Learning a binding site one mutant at a time

Target, a cytidyltransferase-like domain protein from Candidatus Bathyarchaeota archaeon: MSKKAVFIGRFQPFHYGHEWLIRQKLDQGIPVLIMIRNIEPDAQNPFTVFETAAMIQRAFQDEDAELIIIPDIESVNWGRGVGYETNEFKPPEDIKRISATDIRDKIEAGDDSWKDFVNPKVAEFLEEYYQEK
Starting binder, an antibody Fv with a heavy chain and a light chain: VH: QVQLVQSGAEVKKPGASVKLSCKASGFRDRHYAWSWVRQAPGQGLEWMGEILPLFRKTNYAQKFQGRVTITADTSTSTAYMELSSLRSEDTAVYYCARGRLTTNILVLSITSGGFDSWGQGTLVTVSS VL: DIQMTQSPSSLSASVGDKVTITCHASQGISSYLAWYQQKPGKAPKPLIYAASKLQSGVPSRFSGGGSGADYTLTISSLQPEDFATYYCQQYNSVPLTFGQGTKVEIK

This is the structural model for those sequences.
Amino acid sequence: MSKKAVFIGRFQPFHYGHEWLIRQKLDQGIPVLIMIRNIEPDAQNPFTVFETAAMIQRAFQDEDAELIIIPDIESVNWGRGVGYETNEFKPPEDIKRISATDIRDKIEAGDDSWKDFVNPKVAEFLEEYYQEK
Amino acid sequence: QVQLVQSGAEVKKPGASVKLSCKASGFRDRHYAWSWVRQAPGQGLEWMGEILPLFRKTNYAQKFQGRVTITADTSTSTAYMELSSLRSEDTAVYYCARGRLTTNILVLSITSGGFDSWGQGTLVTVSS
Amino acid sequence: DIQMTQSPSSLSASVGDKVTITCHASQGISSYLAWYQQKPGKAPKPLIYAASKLQSGVPSRFSGGGSGADYTLTISSLQPEDFATYYCQQYNSVPLTFGQGTKVEIK
Repeated sequence: MSKKAVFIGRFQPFHYGHEWLIRQKLDQGIPVLIMIRNIEPDAQNPFTVFETAAMIQRAFQDEDAELIIIPDIESVNWGRGVGYETNEFKPPEDIKRISATDIRDKIEAGDDSWKDFVNPKVAEFLEEYYQEK
Repeated sequence: QVQLVQSGAEVKKPGASVKLSCKASGFRDRHYAWSWVRQAPGQGLEWMGEILPLFRKTNYAQKFQGRVTITADTSTSTAYMELSSLRSEDTAVYYCARGRLTTNILVLSITSGGFDSWGQGTLVTVSS
Repeated sequence: DIQMTQSPSSLSASVGDKVTITCHASQGISSYLAWYQQKPGKAPKPLIYAASKLQSGVPSRFSGGGSGADYTLTISSLQPEDFATYYCQQYNSVPLTFGQGTKVEIK
């Protein structure tokens, strides 16, 4: 298997903040592996891991991005000389402001401006999801 | 328990197409794969394909690739199967079945679980 | 594709007998295996999922076992309503595949 840039998160929902982060590697032609933490749904995590996987799959359709669902993480540990990079990317201010909580609140309020903060394919998924309510 | 109710029996000539439906009772739930399984007279069960509506993804058995189309309408909790270019050996009872989505971390995939619901079956007869 | 082979293809048994049906996969399927019961003219009925877990409402005389590529369905004391054809099915990977069936007949 080729080496991949690994990204780990909850993605509740997947938004342009998450996408911007992944693009730092994907747009360099580096294959990515997106690890979805398996967290039981609650107020901060309303989507199942299957719904989350579907959103992300739609956002990166036909791109070199793979998805897996992993158990939730207690810690990430390594010894000396692991042989891979660790990076902290600092987004522009407009990306930094994007909030999963604000997106969910706007949807509940019927404020369509949430669509500006998610990939159009994710917006399509969320419209389908909330039409069933 | 959820009931899957299928459309009625069909009689077709060779070369025609048939489109079957399968409607689930109860509340809508997109966490299922919908499968179509057929059984020729006196024969075993044969998986034809599936749709995973959450992923807008279909998978077809190679034998039916190019002849089968499986679709779903989540607003009505209904799955459809269309089989084209019918032949006499397509005479069978066609079942819809649902399996709850499951993960297989060893092969890094999301797939159907075992079927927990089956429709009553629809007889399709193709006269030679 | 994962081929599923059941053994035996048919058997004759009396009420009260212990019946064991085996299912062999062409490769390991990590317990992603289901069992179904089918009576003539009826849809299959779910019995077992995840190799050993009983579906809701299935009598406790039914049990499943095995691992890797080899699995069993056991009926501890055969009842009149158990005369049927039994199918195993793997759901480890697409295409989903069934065994050829085991017909359990009255002796």

The site on the target combines two helical stretches with a strand. One helix offers F50, E51, A53, A54, Q57 and R58; the other offers the acids E124, E128 and E132, along with F125 and Y129. The strand adds I68 and I69. The antibody's side of the interface is all heavy-chain: CDR-H1 and CDR-H2 face the helices, while CDR-H3 reaches F50 and the strand. Residues are numbered sequentially along each chain. Structures and binding effects here are computed, not measured; they are plausible, but they remain predictions. Each mutant is compared with the incumbent, the best design so far.

Problem: Two CDR-H2 swaps come together, heavy-chain L54V and R56Y. In the incumbent, L54 packs against the target's F50, E51 and F125, and its backbone hydrogen-bonds to R58. R56 forms salt bridges with the target's E124 and E128, despite lying near the like-charged R58. What do these swaps do to the interaction with the target?

Solution: They loosen it greatly, by prediction. The model finds no dependable placement for either new side chain, so there are no new contacts to read. A likely reason is that tyrosine cannot supply the positive charge that answers E124 and E128, though the pair cannot be separated. The incumbent stays.

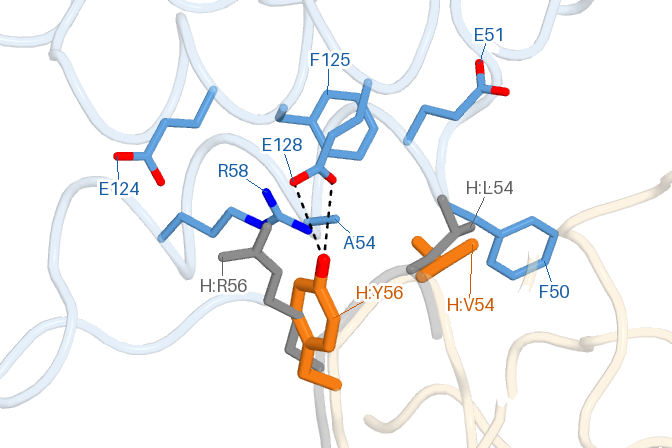
Heavy-chain L54V and R56Y, with the old side chains in gray, the new in orange and the target's F50, E51, A54, R58, E124, F125 and E128 in blue. Here and below, any dashes link polar atoms that lie close in one sampled model; only those that persist from model to model count as bonds in the text.

Problem: Next come heavy-chain H31D in CDR-H1 and D116E in CDR-H3. H31 hydrogen-bonds to the target's T48 and packs on T48, F50 and E51; D116 has no lasting target contact. Does binding get better or worse with this mutant?

Solution: Better, most likely. D31 keeps the hydrogen bond to T48 and the packing on T48 and F50, but now sits near the like-charged E51. E116 still touches nothing on the target, and R56 loses its salt bridge with E124. These contacts don't explain the gain. Both swaps carry forward.

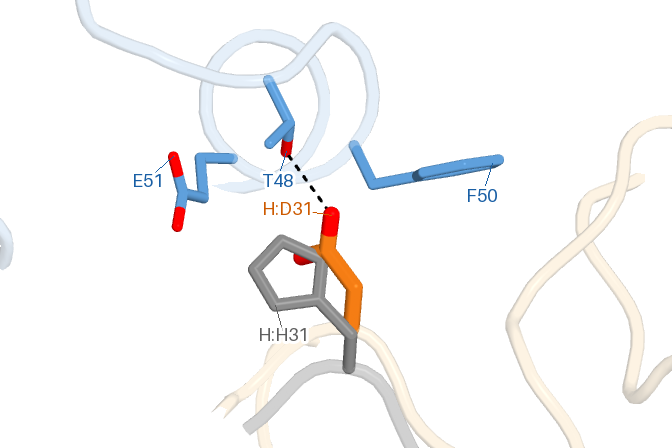
Heavy-chain H31D beside the target's T48, F50 and E51.

Problem: The mutant carries heavy-chain L54N and I105Y. L54 now packs on the target's F50, E51, A54 and F125, while I105, in CDR-H3, only grazes I69. How does the pair change affinity for the target?

Solution: It probably lowers it. N54 makes a backbone hydrogen bond to R58 but packs only on F125. Y105 gains a hydrogen bond to N38 and packing on I69, I70 and P71, and R56 regains its salt bridge with E124. Perhaps the new contacts don't repay the greasy packing that small, polar asparagine gives up. The incumbent stays.

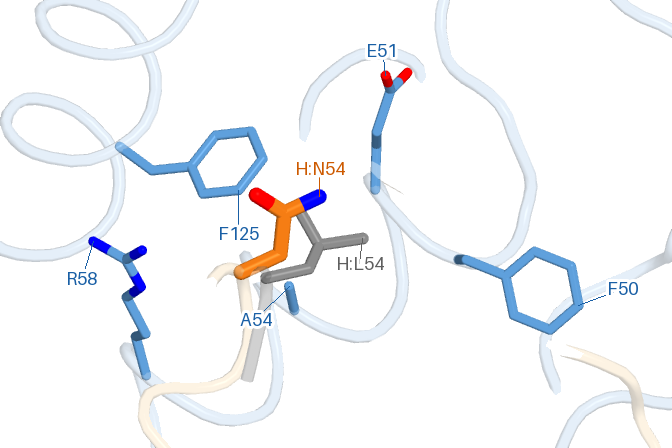
Heavy-chain L54N with the target's F50, E51, A54, R58 and F125.

Problem: Two neighbours in CDR-H2 change, heavy-chain L54D and F55W. L54 has the packing just described, and F55 packs on the target's F50, A53 and A54. If these were the only differences from the incumbent, would binding remain the same?

Solution: No, it would decrease sharply, according to the prediction. Neither new side chain has a trustworthy position. Aspartate brings a negative charge close to the target's E51, which plausibly hurts, but tryptophan's added bulk may matter too. The incumbent stays.

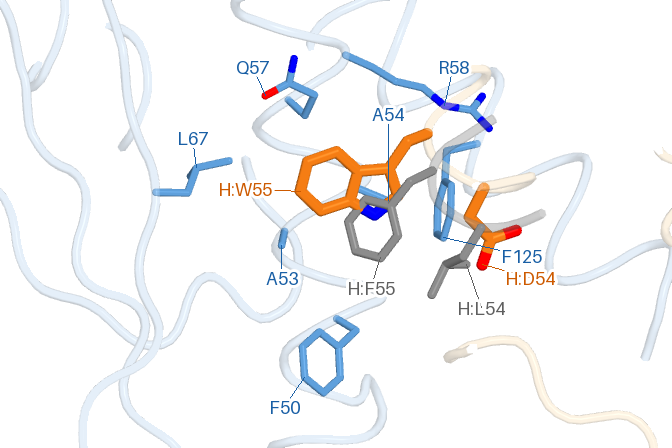
Heavy-chain F55W and L54D, with the target's F50, A53, A54, Q57, R58, L67 and F125.

Problem: Now the swaps are heavy-chain F55Y and R56N. F55 packs on the target's F50, A53 and A54; R56 holds a salt bridge with E128. Predict the outcome for complex formation with the target.

Solution: Complex formation is predicted to be disfavoured. Y55 fits in well enough, packing on A53, A54 and Q57 and hydrogen-bonding to the backbone of F50. N56, though, makes no lasting contact. The likelier cost is the lost salt bridge, since asparagine is uncharged. The incumbent stays.

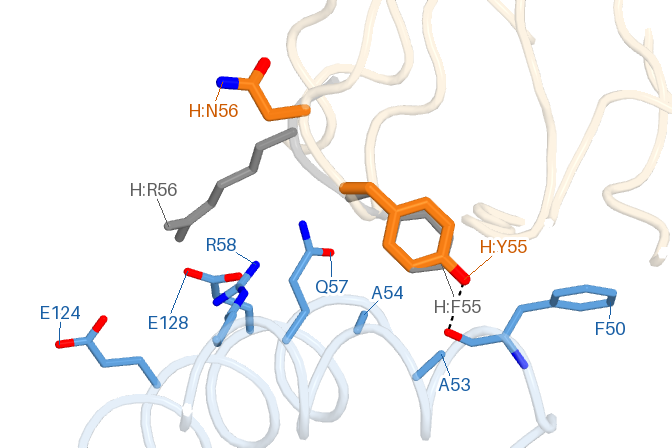
Heavy-chain F55Y and R56N, with the target's F50, A53, A54, Q57, R58, E124 and E128.

Problem: Heavy-chain F55D is paired with L108G in CDR-H3. F55 packs on the target's F50, A53 and A54, and L108 packs on I68. What do the swaps do to the interaction?

Solution: They loosen it severely, in the model's estimate, and neither new residue can be placed with confidence. Each removes a greasy side chain from a greasy spot: aspartate is charged, and glycine has no side chain to offer. Either could be responsible. The incumbent stays.

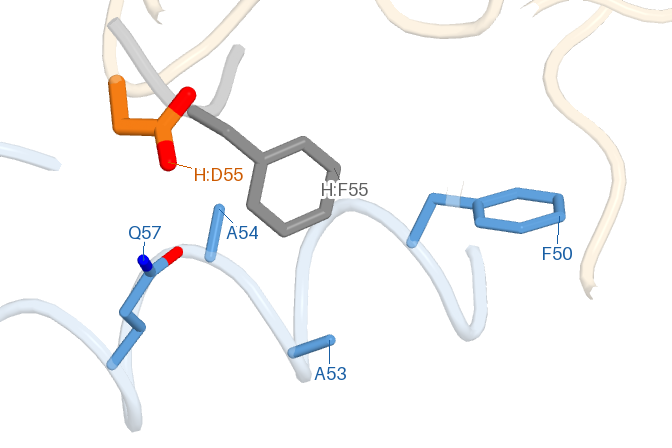
Heavy-chain F55D, laid onto the earlier design's pose, with the target's F50, A53, A54 and Q57.

Problem: Heavy-chain F55A comes with R28H in CDR-H1. F55 keeps its packing on the target's F50, A53 and A54, while R28 only brushes E132. Can you tell whether binding gets better or worse?

Solution: Worse, most likely, and by a large margin. No reliable pose emerges for either swap. Alanine is too small to fill the space of a phenylalanine, which probably matters more than the change at R28, where little contact existed. The incumbent stays.

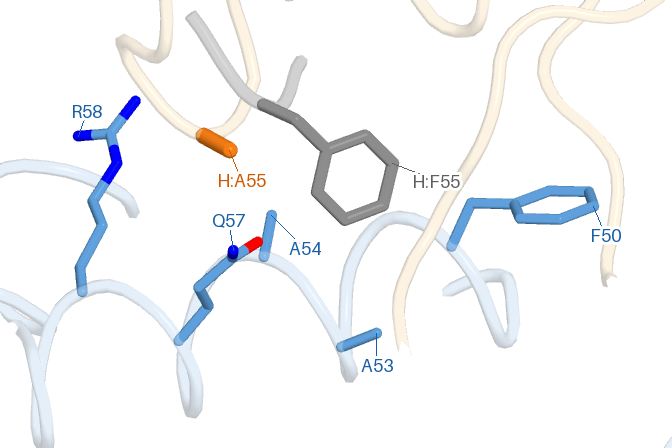
Heavy-chain F55A with the target's F50, A53, A54, Q57 and R58.

Problem: Three swaps in CDR-H3 arrive at once: heavy-chain T102L, T103V and V107S. T102 lightly touches the target's F50, T103 packs on F50 and I69, and V107 has no steady contact. How does this mutant change affinity?

Solution: It probably raises it. V103 packs on F50 and I69 as before, L102 still only skims F50, and S107 comes just within reach of I68. Nearby, L108 gains a backbone-to-backbone hydrogen bond with I69. Valine's greasier surface may suit F50 and I69 better than threonine's, but the three swaps are not separated. All carry forward.

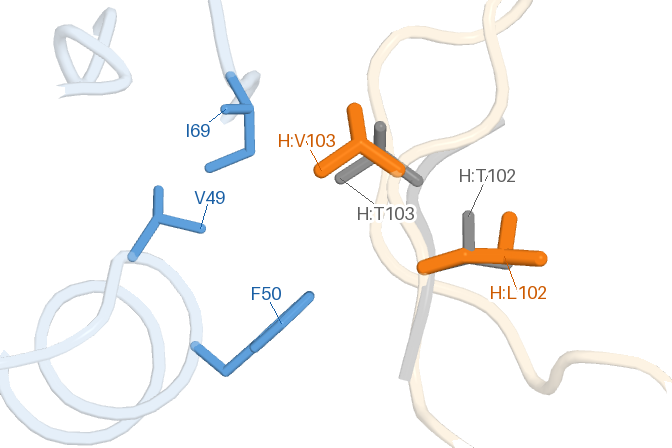
Heavy-chain T103V and T102L, with the target's V49, F50 and I69.

Problem: Two arginines go, in heavy-chain R30Q (CDR-H1) and R56F (CDR-H2). R30 packs on the target's Y129 and E132 and forms a salt bridge with E132; R56 packs on R58 and bridges E124 and E128. If these were the only differences from the incumbent, would binding remain the same?

Solution: No, it would decrease, by prediction. Q30 has no steady contact, and F56 keeps only the packing on R58. The salt bridges to three target acids vanish with the positive charges, which is the probable reason. The incumbent stays.

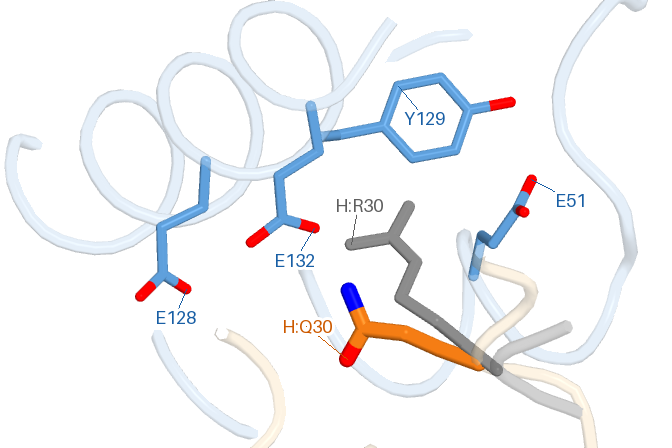
Heavy-chain R30Q with the target's E51, E128, Y129 and E132.

Problem: Heavy-chain L54Y is joined by W34I. L54 packs on the target's F50, E51 and F125; W34, in CDR-H1, has no steady target contact. Predict the outcome for complex formation.

Solution: Complex formation is predicted to be favoured. Y54 packs on F125 and E132, hydrogen-bonds to E132, and makes a backbone hydrogen bond to R58. R30 also gains a salt bridge with E51, while D31 loses its hydrogen bond to T48. Tyrosine may help by being both aromatic and able to hydrogen-bond; I34 still touches nothing on the target. Both swaps carry forward.

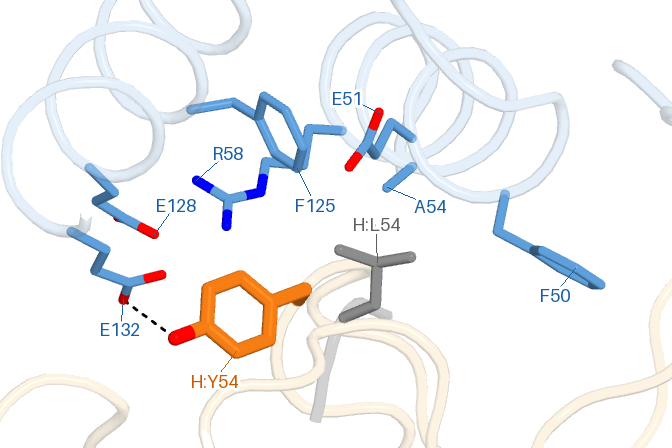
Heavy-chain L54Y with the target's F50, E51, A54, R58, F125, E128 and E132.

Problem: The new tyrosine is replaced in heavy-chain Y54N, alongside I110V in CDR-H3. Y54 has the contacts just listed, and I110 packs on the target's F50 and I69. What do these swaps do to the interaction?

Solution: Nothing notable; the interaction is expected to hold. N54 retains the backbone hydrogen bond to R58 and the packing on F125 but loses E132, while R30 now packs there. V110 still packs on F50 and I69, as one greasy residue replacing another might. The incumbent stays, with Y54 and I110.

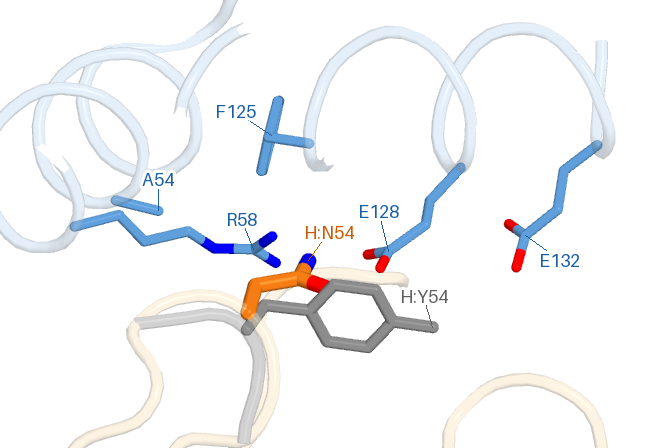
Heavy-chain Y54N with the target's A54, R58, F125, E128 and E132.

Problem: Heavy-chain Y54L and V103T both restore residues from the starting design. Y54 touches the target's R58, F125 and E132, and V103 packs on F50 and I69. Does binding get better or worse?

Solution: Worse, most likely. L54 recovers its packing on F50, E51, A54 and F125, but its contacts with E132 and R58 go. T103 now merely skims F50 and I69. Leucine cannot hydrogen-bond through its side chain and threonine is more polar than valine, so either swap may contribute. The incumbent stays.

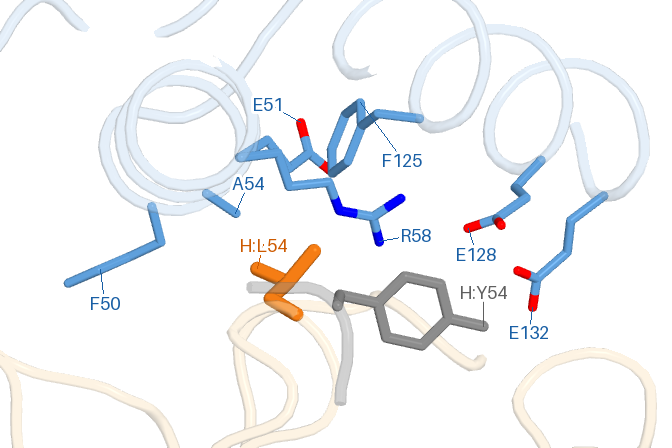
Heavy-chain Y54L, from the mutant with V103T, with the target's F50, E51, A54, R58, F125, E128 and E132.

Problem: Heavy-chain Y54L returns, this time with L108S. Y54 is as before; L108 packs on the target's I68 and shares a backbone-to-backbone hydrogen bond with I69. How does the pair change affinity?

Solution: It probably lowers it. L54 again packs on F50, E51, A54 and F125 without reaching E132. S108 keeps the backbone bond to I69 but loses the packing on I68, as a small, polar side chain might. The two effects remain entangled. The incumbent stays.

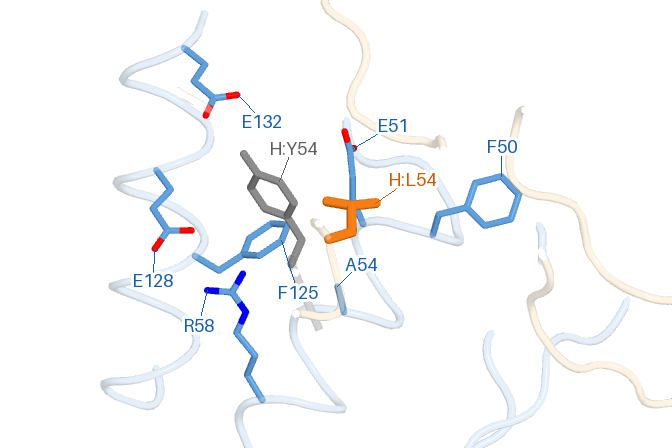
Heavy-chain Y54L, from the mutant with L108S, with the target's F50, E51, A54, R58, F125, E128 and E132.

Problem: Heavy-chain D31F in CDR-H1 comes with I105E in CDR-H3. D31 now packs only on the target's F50, and I105 has no steady contact. If these were the only differences from the incumbent, would binding remain the same?

Solution: No, it would increase, the prediction says. F31 packs on both F50 and E51, while E105 stays out of contact. R30 loses its salt bridge with E51, and Y54 its packing on F125. An aromatic ring plausibly suits F50 better than a charged aspartate does. Both swaps carry forward.

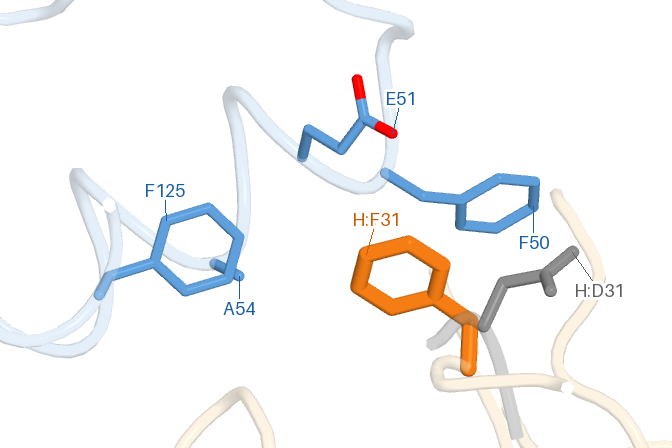
Heavy-chain D31F with the target's F50, E51, A54 and F125.

Problem: Three swaps land together: heavy-chain Y54H and F55L in CDR-H2, and L101P in CDR-H3. Y54 holds E132 and R58, F55 packs on the target's A53, A54 and Q57, and L101 packs on F50. Predict the outcome for complex formation.

Solution: Complex formation is predicted to be strongly disfavoured. None of the three new residues has a dependable pose. Leucine lacks phenylalanine's aromatic ring, and proline is unusually rigid, so several causes are possible. The incumbent stays.

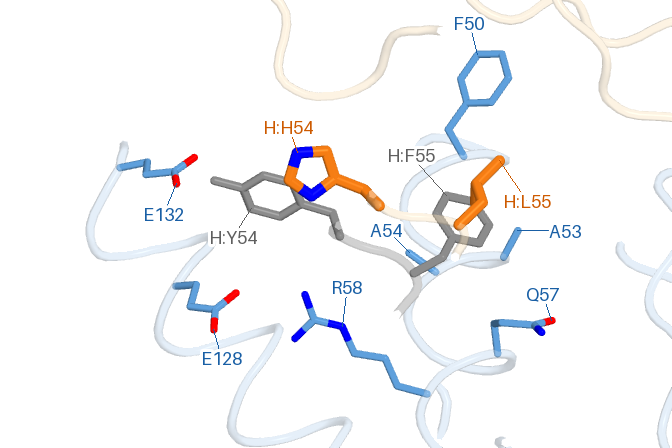
Heavy-chain F55L and Y54H, with the target's F50, A53, A54, Q57, R58, E128 and E132.

The best design overall is therefore the mutant that brought in D31F and I105E, on top of the earlier gains. It is predicted to bind far better than the starting antibody.

Final design: VH: QVQLVQSGAEVKKPGASVKLSCKASGFRDRFYAISWVRQAPGQGLEWMGEILPYFRKTNYAQKFQGRVTITADTSTSTAYMELSSLRSEDTAVYYCARGRLLVNELSLSITSGGFESWGQGTLVTVSS VL: DIQMTQSPSSLSASVGDKVTITCHASQGISSYLAWYQQKPGKAPKPLIYAASKLQSGVPSRFSGGGSGADYTLTISSLQPEDFATYYCQQYNSVPLTFGQGTKVEIK

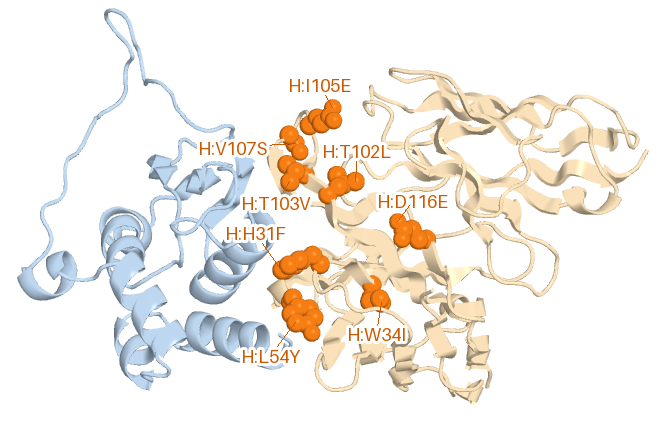
The whole final complex, with the target in pale blue, the binder in pale orange and the side chains that differ from the start as orange spheres.

What does this target want from a binder? The predictions favor a heavy chain that pairs greasy, aromatic packing with well-placed positive charge. At position 55, phenylalanine sits against A53, A54 and Q57, and every mutant that replaces it fares worse, though always with another swap present. At 56, arginine answers E124 and E128; tyrosine, asparagine and phenylalanine all appear in weaker mutants. Arginine at 30 plays a similar part with E132, on thinner evidence.

Position 54 favors tyrosine, which reaches E132. Asparagine comes out level with it in one mutant, while leucine twice accompanies a loss. At 31, phenylalanine against F50 looks best, following aspartate and, before that, histidine. In CDR-H3, greasy side chains at 101, 103, 108 and 110 suit F50, I68 and I69, and valine seems tolerable at 110.

What the predictions advise against is acid at 54 or 55, loss of the arginines at 30 and 56, and small or polar residues at 108. Because swaps came in groups, these are leanings rather than proofs. The swaps at 34, 105 and 116 came along with gains but make no steady target contact in their mutants, so their own worth stays open.